# Side-chain substitutions in a minibinder for an HxlR-family regulator

The target is an HxlR-family transcriptional regulator from Pedobacter.

Target sequence: MEQTRLLNDIEKDCSKILFAIQDALDLISGKWKIKVISVLLYGKKNFTDLQRQIDGLGSKMLSKDLQELEINGLITRTVNATKPITVTYELTEYGYTMEPIIQVLADWGTEHRHKITGR

Starting binder sequence: MDKLLKAIEKAKEIIKNDKEAQEYAELFGGDPDDEDNAANYFIQQNGLFDDDLDEDEYDELKEALIELFKEQQ

Co-folded model of the target and the binder:
């Protein structure tokens, strides 16, 4: 049946989109990881600089998010041979592929806030 | 509480016995930001945090580490 096949195609497309969204959410789950990636778009940072740029982000949560982002290949942690030694975090090449996603989120959030506030 | 105390005791043992950890002692006693960054790195490197630690307990662990490292020199 042509109509039954079309409905199955629509349902299959919806399931495919939901699985893809789930994969993305598994990678960037929590309210802080996307913000950490966003700050790192502007260059490598040490832990204290990252925490200062993200209002309300505690040390435990930042430590956990950095570990998860590193395990998933989005950031790299570097122990620098300076005096004293320093530790910095930066996006990997793969991590930079998040930039278009962050831009769309920022644009949508800006338009959403404008709609709610009437400006 | 028990998890925080266990993490502190594990940190004490590492600092006492690990030559790499003892080298970190020279990095403490200066800029508070450097101390904070070093403490967070030490926690991550040695697997000292537990998912059940809350933010206050994590901060207490960090403060304890800073004191332990300062006692090295």
């Amino acid at each position: 049946m042509e109509q039954t096949r079309l409905l199955n195609d629509i349902e299959k497309d919806c399931s495919k989109i939901l699985f893809a969204i789930q994969d993305a959410l598994d990678l960037i789950s929590g309210k802080w990881k996307i913000k950490v990636i966003s700050v790192l778009l502007y260059g490598k940072k040490n832990f204290t600089d990252l925490q200062r740029q993200i209002d309300g982000l505690g040390s435990k949560m930042l430590s956990k998010d950095l570990q998860e982002l590193e395990i998933n290949g989005l950031i790299t942690r570097t122990v620098n041979a300076t005096k004293p030694i320093t530790v910095t975090y930066e996006l990997t090449e793969y991590g930079y592929t998040m930039e278009p996603i962050i831009q769309v989120l920022a644009d949508w959030g800006t338009e959403h806030r404008h709609k709610i506030t009437g400006r | 509480m028990d998890k925080l105390l266990k993490a502190i005791e594990k940190a004490k043992e590492i600092i006492k016995n690990d030559k790499e950890a003892q080298e970190y002692a020279e990095l403490f006693g200066g800029d508070p930001d450097d101390e904070d960054n070093a403490a967070n790195y030490f926690i991550q490197q040695n697997g000292l945090f537990d998912d059940d630690l809350d933010e206050d307990e994590y901060d207490e662990l960090k403060e304890a580490l800073i004191e332990l490292f300062k006692e090295q020199q």

Every structure and binding effect described here is predicted by computation, not measured.

1. Asp36→Ile likely favors complex formation. In binder helix 3, the aspartate hydrogen-bonds to the target's Thr48, whereas isoleucine packs against it, plausibly exploiting the nonpolar side of the threonine. Binder Asn40 also gains a hydrogen bond to target Ser63, and binder Asp51 a salt bridge to target Lys60. This variant becomes the parent, the design on which further substitutions are made.

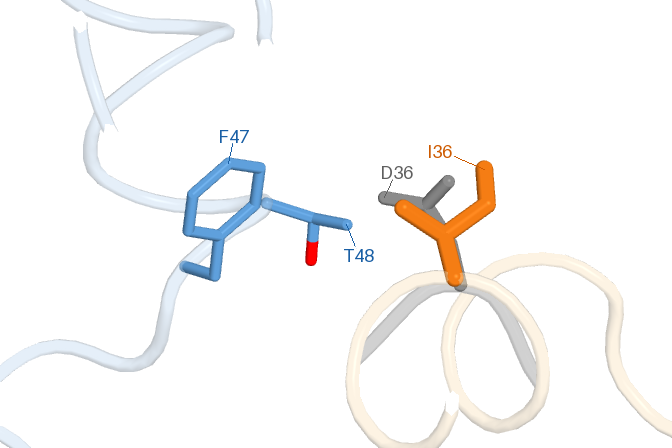
Asp36→Ile beside target Phe47 and Thr48, with the old side chain gray, the new one orange and target residues blue. The close-ups each come from a single predicted structure, whose polar contacts are dashed; the text goes by what most predictions agree on, which may be fewer bonds.

2. Leu27→Gln/Phe49→Leu may render the binder less potent than the parent at binding the target. In helix 2, Gln27 keeps the packing on the target's Pro84 and Ile85 and adds a hydrogen bond to the Ile85 backbone. In the binder loop after helix 3, Leu49 still meets target Ser63 and Lys64 but trades Lys60 for Gln67. The two polar contacts gained in step 1 disappear. Either substitution could be responsible, and neither is kept.

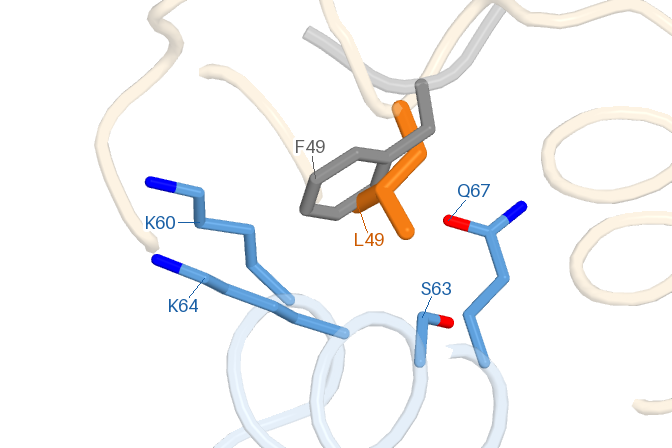
Phe49→Leu with target Lys60, Ser63, Lys64 and Gln67.

3. Asn40→Val, applied to this binder, is predicted to yield a looser binder of the target. The helix 3 asparagine packs on the target's Phe47 while hydrogen-bonding to its Ser63 and Tyr89. Valine preserves only the packing, which suggests that the two target hydroxyls need a polar partner here. Asn40 stays.

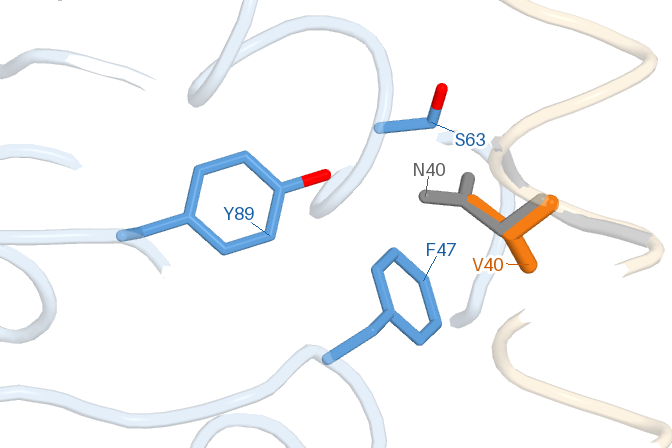
Asn40→Val with target Phe47, Ser63 and Tyr89.

4. Asn37→Asp/Asp50→Ser likely disfavors complex formation, and strongly. Asn37, in helix 3, hydrogen-bonds to the target's Thr48 side chain and to the backbone of Phe47 and Thr48. Aspartate loses the Phe47 bond and gains one to target Asn46. Binder loop position 50 only grazes target Lys60 with either residue. These modest changes do not explain so large a decline, and the parent stands.

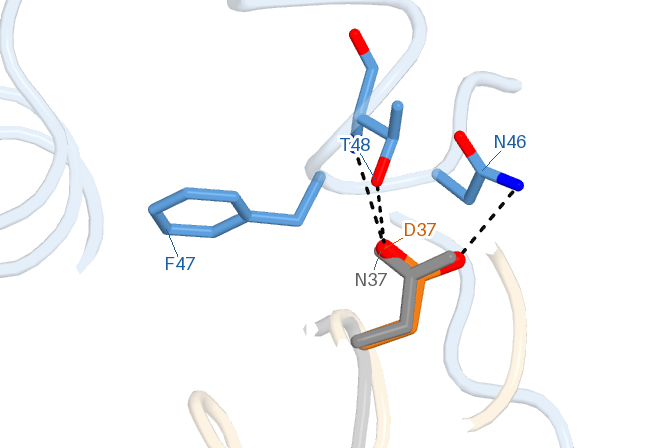
Asn37→Asp with target Asn46, Phe47 and Thr48.

5. Tyr41→Asn/Tyr58→Phe may leave the binder about as potent as the parent. In helix 3, Tyr41 lies across the target's strand residues Arg77, Val79 and Val87. Asparagine keeps the Val87 contact and hydrogen-bonds to Arg77, while binder Gln45 loses its own bond to that arginine. In helix 4, Phe58 retains the packing on target Ser59, Lys60 and Ser63 without the hydroxyl's bond to Ser63. The pair appears tolerated but is not adopted.

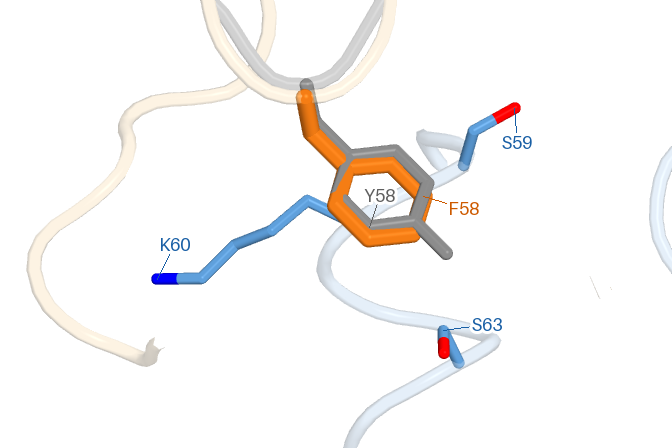
Tyr58→Phe with target Ser59, Lys60 and Ser63.

6. Asn37→Asp alone, applied to this binder, yields a much looser complex in the prediction. The carboxylate hydrogen-bonds to the target's Asn46 and the Thr48 backbone, but the bonds to the Thr48 side chain and Phe47 backbone are gone, as are the polar contacts gained in step 1. In this parent the substitution is damaging by itself, so the result of step 4 need not involve Ser50. It is not kept.

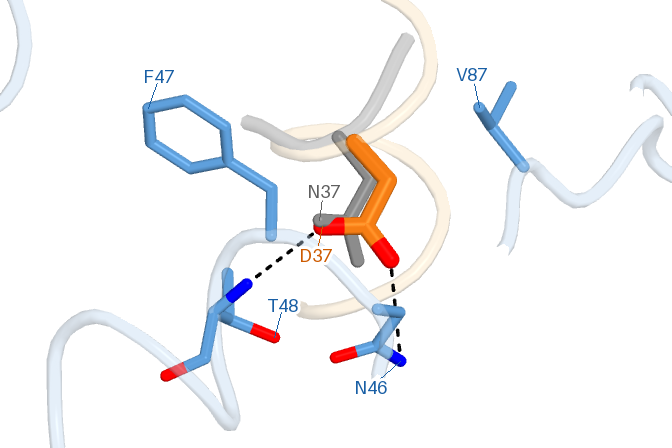
Asn37→Asp with target Asn46, Phe47, Thr48 and Val87.

7. Glu26→Asp/Lys62→Arg likely works strongly against complex formation. In helix 2, Glu26 has no lasting contact with the target, and Asp26 merely brushes its Lys83. In helix 4, Arg62 hydrogen-bonds to target Ser59 just as lysine does. Binder Asn40 and Tyr58 both lose their bonds to target Ser63, hinting at a shifted fit, although the substituted residues offer no clear cause. The parent is retained.

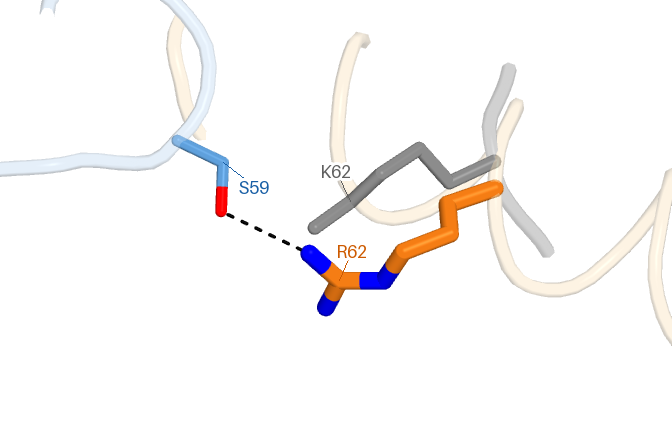
Lys62→Arg beside target Ser59.

8. Asn37→Asp/Tyr58→Phe may render the binder far less potent than the parent. The changes affect the binder's hydrogen bonding to target Phe47 and Thr48 from helix 3, and to Ser63 from helix 4. No reliable bound arrangement emerges, so the new contacts cannot be described. Given step 6, Asp37 could account for the decline, and the pair is set aside.

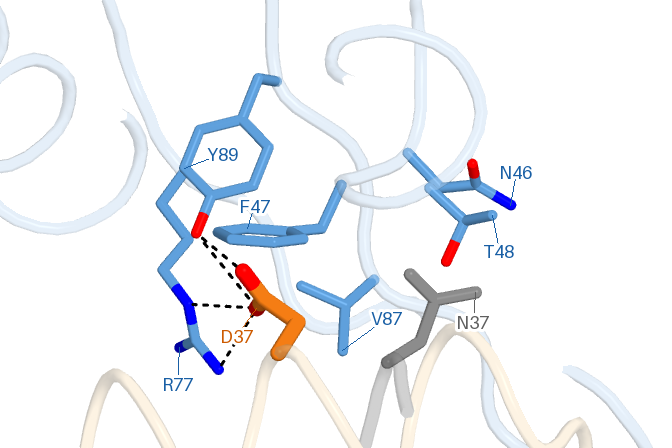
Asn37→Asp with target Asn46, Phe47, Thr48, Arg77, Val87 and Tyr89.

9. Asp51→Asn/Leu53→Lys is predicted to yield a much looser binder. In the parent, both loop residues hydrogen-bond to the target's Lys60 through their backbones, and Asp51 forms salt bridges with target Lys60 and Lys64. The variant cannot be placed with confidence. Removing a negative charge and adding a positive one near two lysines is plausibly unfavorable, though the two effects are not separated. Neither change is kept.

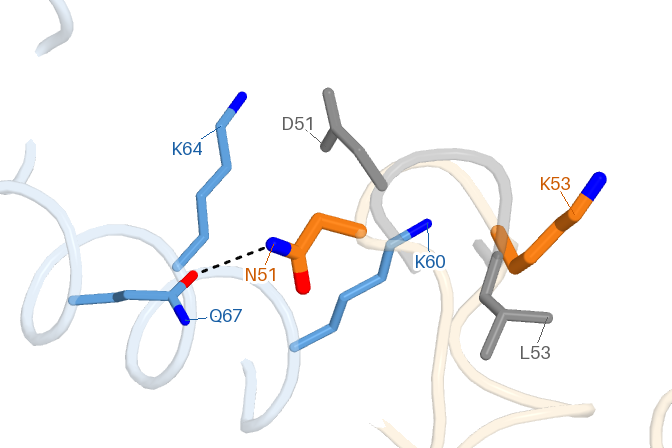
Asp51→Asn/Leu53→Lys with target Lys60, Lys64 and Gln67.

10. Gln44→Leu/Tyr58→Phe likely disfavors complex formation. From helix 3, Gln44 hydrogen-bonds to the target's Ser63, Arg77 and Tyr89. Leucine makes none of these bonds and keeps only the packing on target Gln67, while binder Gln45 also releases Arg77. Phe58 packs as in step 5, where it is tolerated, so the lost amide is the more probable cause. The parent remains.

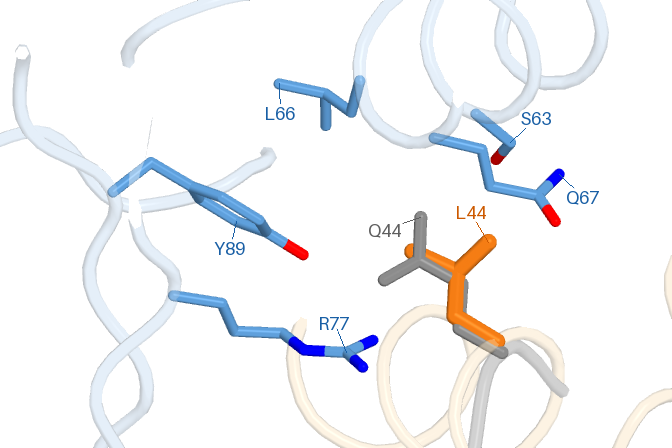
Gln44→Leu with target Ser63, Leu66, Gln67, Arg77 and Tyr89.

11. Tyr24→Leu/Asp33→Glu may make the binder less potent than the parent. In helix 2, Tyr24 packs on the target's Ile85, a contact that the smaller leucine does not sustain. In helix 3, Glu33 preserves the salt bridge to target Arg52 but no longer packs on Thr48. Each substitution gives up a close contact, so either could contribute, and both are dropped.

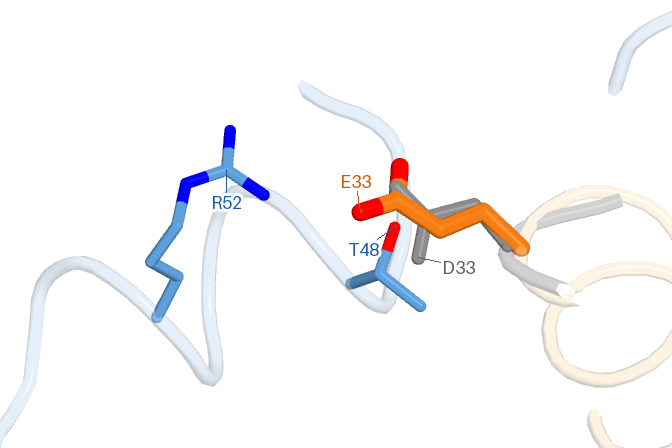
Asp33→Glu with target Thr48 and Arg52.

12. Phe49→Tyr/Asp51→Glu, applied to this binder, is expected to loosen binding greatly. Tyr49 leaves the target's Lys60, Ser63 and Lys64 to pack on and hydrogen-bond with its Gln67. Glu51 keeps the backbone bond to target Lys60 but loses both salt bridges, despite its unchanged charge. This binder loop appears to depend on precise geometry as well as charge, and it stays as it was.

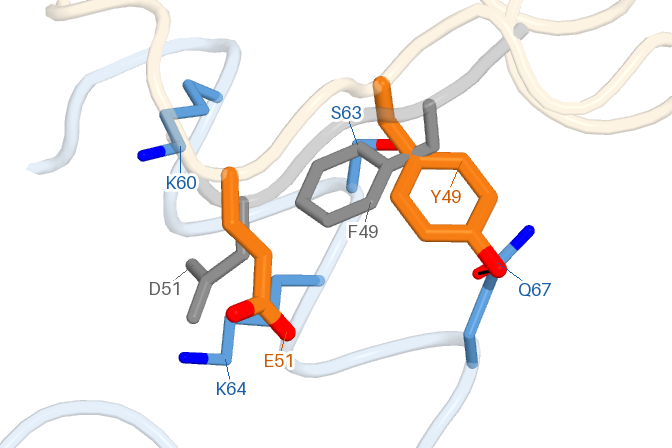
Phe49→Tyr/Asp51→Glu with target Lys60, Ser63, Lys64 and Gln67.

13. Phe49→His likely disfavors complex formation by a wide margin. The smaller, more polar ring makes only glancing contact with the target's Ser63 and Gln67. More distant contacts also lapse, including that of binder Leu27 with target Ile85. This single substitution suggests that a nonpolar ring lying against target Lys60 and Lys64, whose side chains are largely hydrocarbon, helps seat the whole binder. Phe49 is retained.

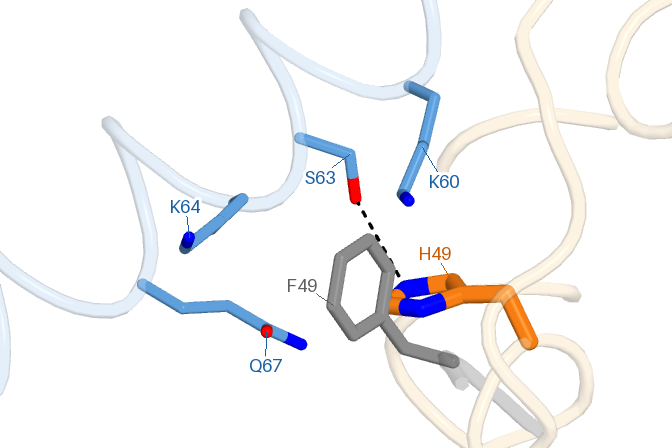
Phe49→His with target Lys60, Ser63, Lys64 and Gln67.

14. Leu27→Ile/Phe49→Tyr may render the binder much less potent than the parent. Ile27 packs on the target's Pro84 and Ile85 as leucine does, while Tyr49 again abandons the lysines for target Gln67. The recurrence points to the tyrosine, whose new hydrogen bond seems a poor exchange for the lost packing, although Ile27 is not tested separately. Neither is adopted.

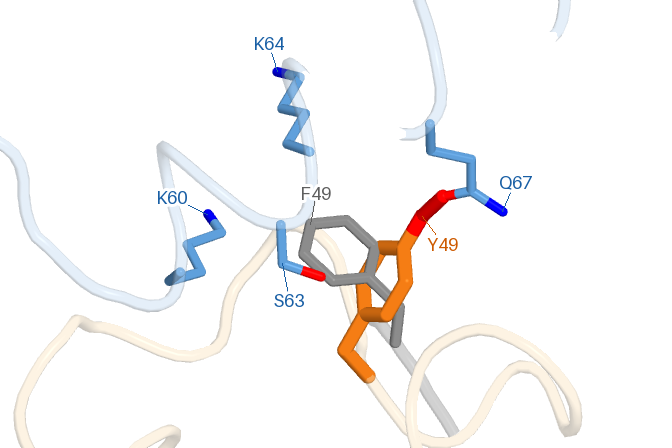
Phe49→Tyr with target Lys60, Ser63, Lys64 and Gln67.

15. Tyr24→Phe/Tyr58→Phe, applied to this binder, is predicted to yield a tighter binder of the target. Phe24 still packs on the target's Ile85, and Phe58 on its Ser59, Lys60 and Ser63, suggesting that the rings matter more than the hydroxyls. The contacts do not explain the gain: the bond from position 58 to target Ser63 is lost, as is the salt bridge from binder Asp51 to target Lys60. Both substitutions enter the new parent, with neither credited alone.

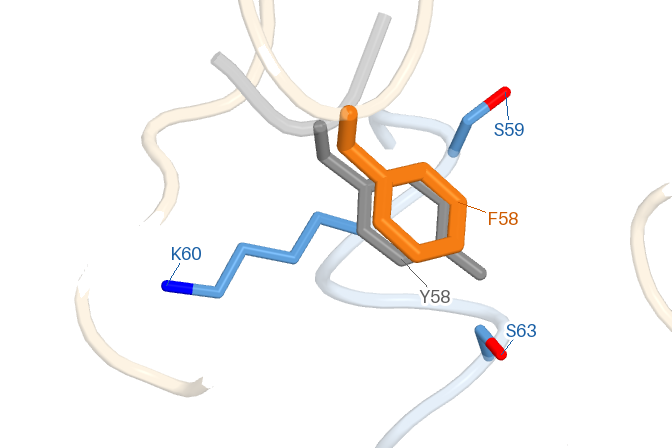
Tyr58→Phe with target Ser59, Lys60 and Ser63.

16. Glu55→Asp/Phe58→His likely hinders complex formation severely. In helix 4, Glu55 hydrogen-bonds to the backbone of the target's Ser59, Lys60 and Met61, the kind of site where exposed amide groups welcome a carboxylate. Aspartate may be too short to reach, and histidine may pack less well than Phe58. No dependable model of the complex is obtained to test either idea, and the parent stands.

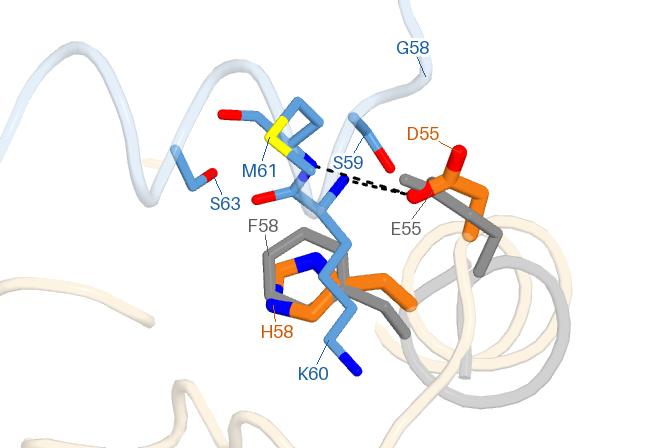
Glu55→Asp/Phe58→His with target Gly58, Ser59, Lys60, Met61 and Ser63.

17. Glu13→Asn/Asn37→Asp may render the binder more potent than the parent. Position 13, in helix 1, makes no persistent target contact with either residue. Asp37 gives up the bond to the target's Phe47 backbone but packs on and hydrogen-bonds to both Asn46 and Thr48, and binder Asp51 regains its salt bridge to target Lys60. The contrast with steps 4, 6 and 8 may arise from Asn13, which offsets the added negative charge, or from the phenylalanines of step 15; the contacts do not settle this. The variant becomes the parent.

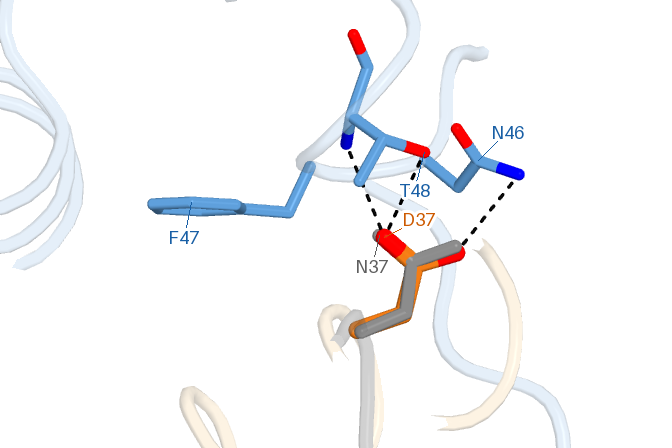
Asn37→Asp with target Asn46, Phe47 and Thr48.

18. Asn40→Lys/Leu53→Tyr yields a far looser binder in the computation, with no trustworthy bound structure. Lysine replaces the compact amide that links the target's Ser63 and Tyr89, and its length and charge may suit that site poorly. Tyrosine adds bulk where the binder's loop backbone bonds to target Lys60. Either could disrupt the fit, and neither is carried forward.

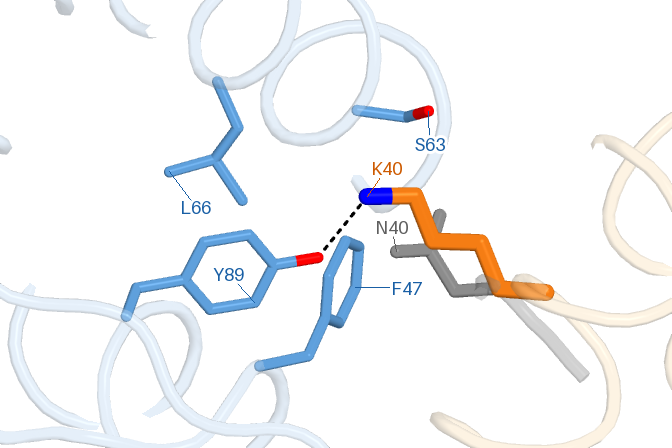
Asn40→Lys with target Phe47, Ser63, Leu66 and Tyr89.

19. Asp34→Glu/Gln45→Glu likely leaves complex formation essentially unaffected. Both positions lie in helix 3. Residue 34 remains peripheral, skimming the target's Pro84 and now Thr86. Glu45 turns a hydrogen bond with target Arg77 into a salt bridge, but binder Asp51 loses its bridge to target Lys60, which may cancel any benefit. The parent is kept.

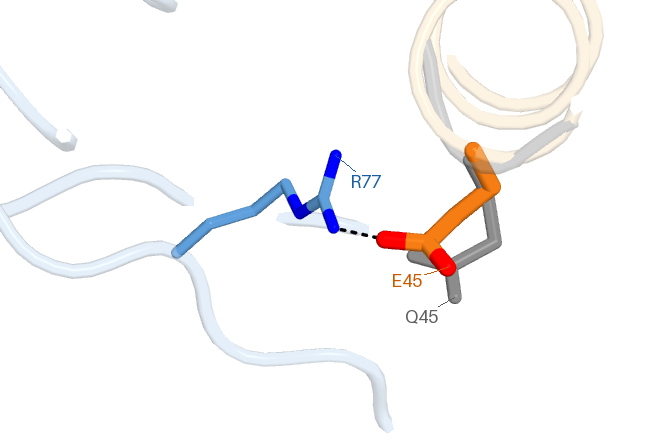
Gln45→Glu beside target Arg77.

The best design is that of step 17, carrying Glu13→Asn/Tyr24→Phe/Asp36→Ile/Asn37→Asp/Tyr58→Phe. It is predicted to bind far better than the starting design, with a confidently modelled interface.

Final binder sequence: MDKLLKAIEKAKNIIKNDKEAQEFAELFGGDPDDEIDAANYFIQQNGLFDDDLDEDEFDELKEALIELFKEQQ

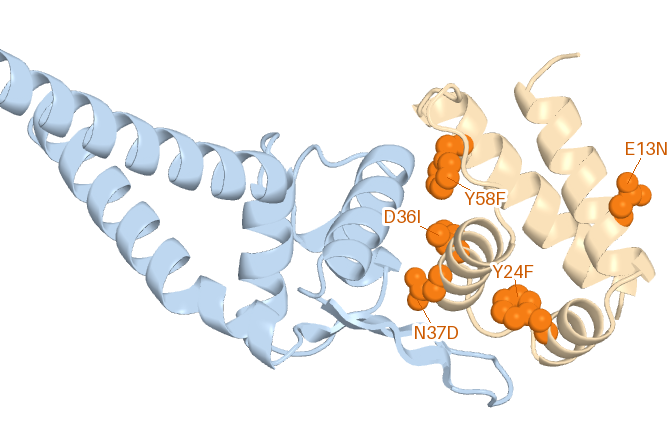
The whole final complex, with the target pale blue, the binder pale orange and the side chains that differ from the start as orange spheres.

Against this target, the predictions favor a polar center flanked by nonpolar packing. The amides of binder Asn40 and Gln44 serve the target's Ser63 and Tyr89, with Gln44 also reaching Arg77. Around them, binder Ile36 packs on target Phe47 and Thr48, Phe24 and Leu27 on Ile85, and Phe49 and Phe58 on the surface around Lys60 and Ser63. The favored acidic residues are binder Asp33 for target Arg52, Asp51 for Lys60 and Lys64, and Glu55 for the backbone from Ser59 to Met61. Binder positions 41 and 45 appear more permissive, while Asp37 is favored only alongside Asn13, Phe24 and Phe58.

The predictions argue against aliphatic replacements for the central amides and against a polar ring at binder position 49. On the less certain evidence of paired substitutions, they also discourage leucine at binder positions 24 and 49, lysine at 40 and 53, and changes in the length of the acidic side chains at 33, 51 and 55.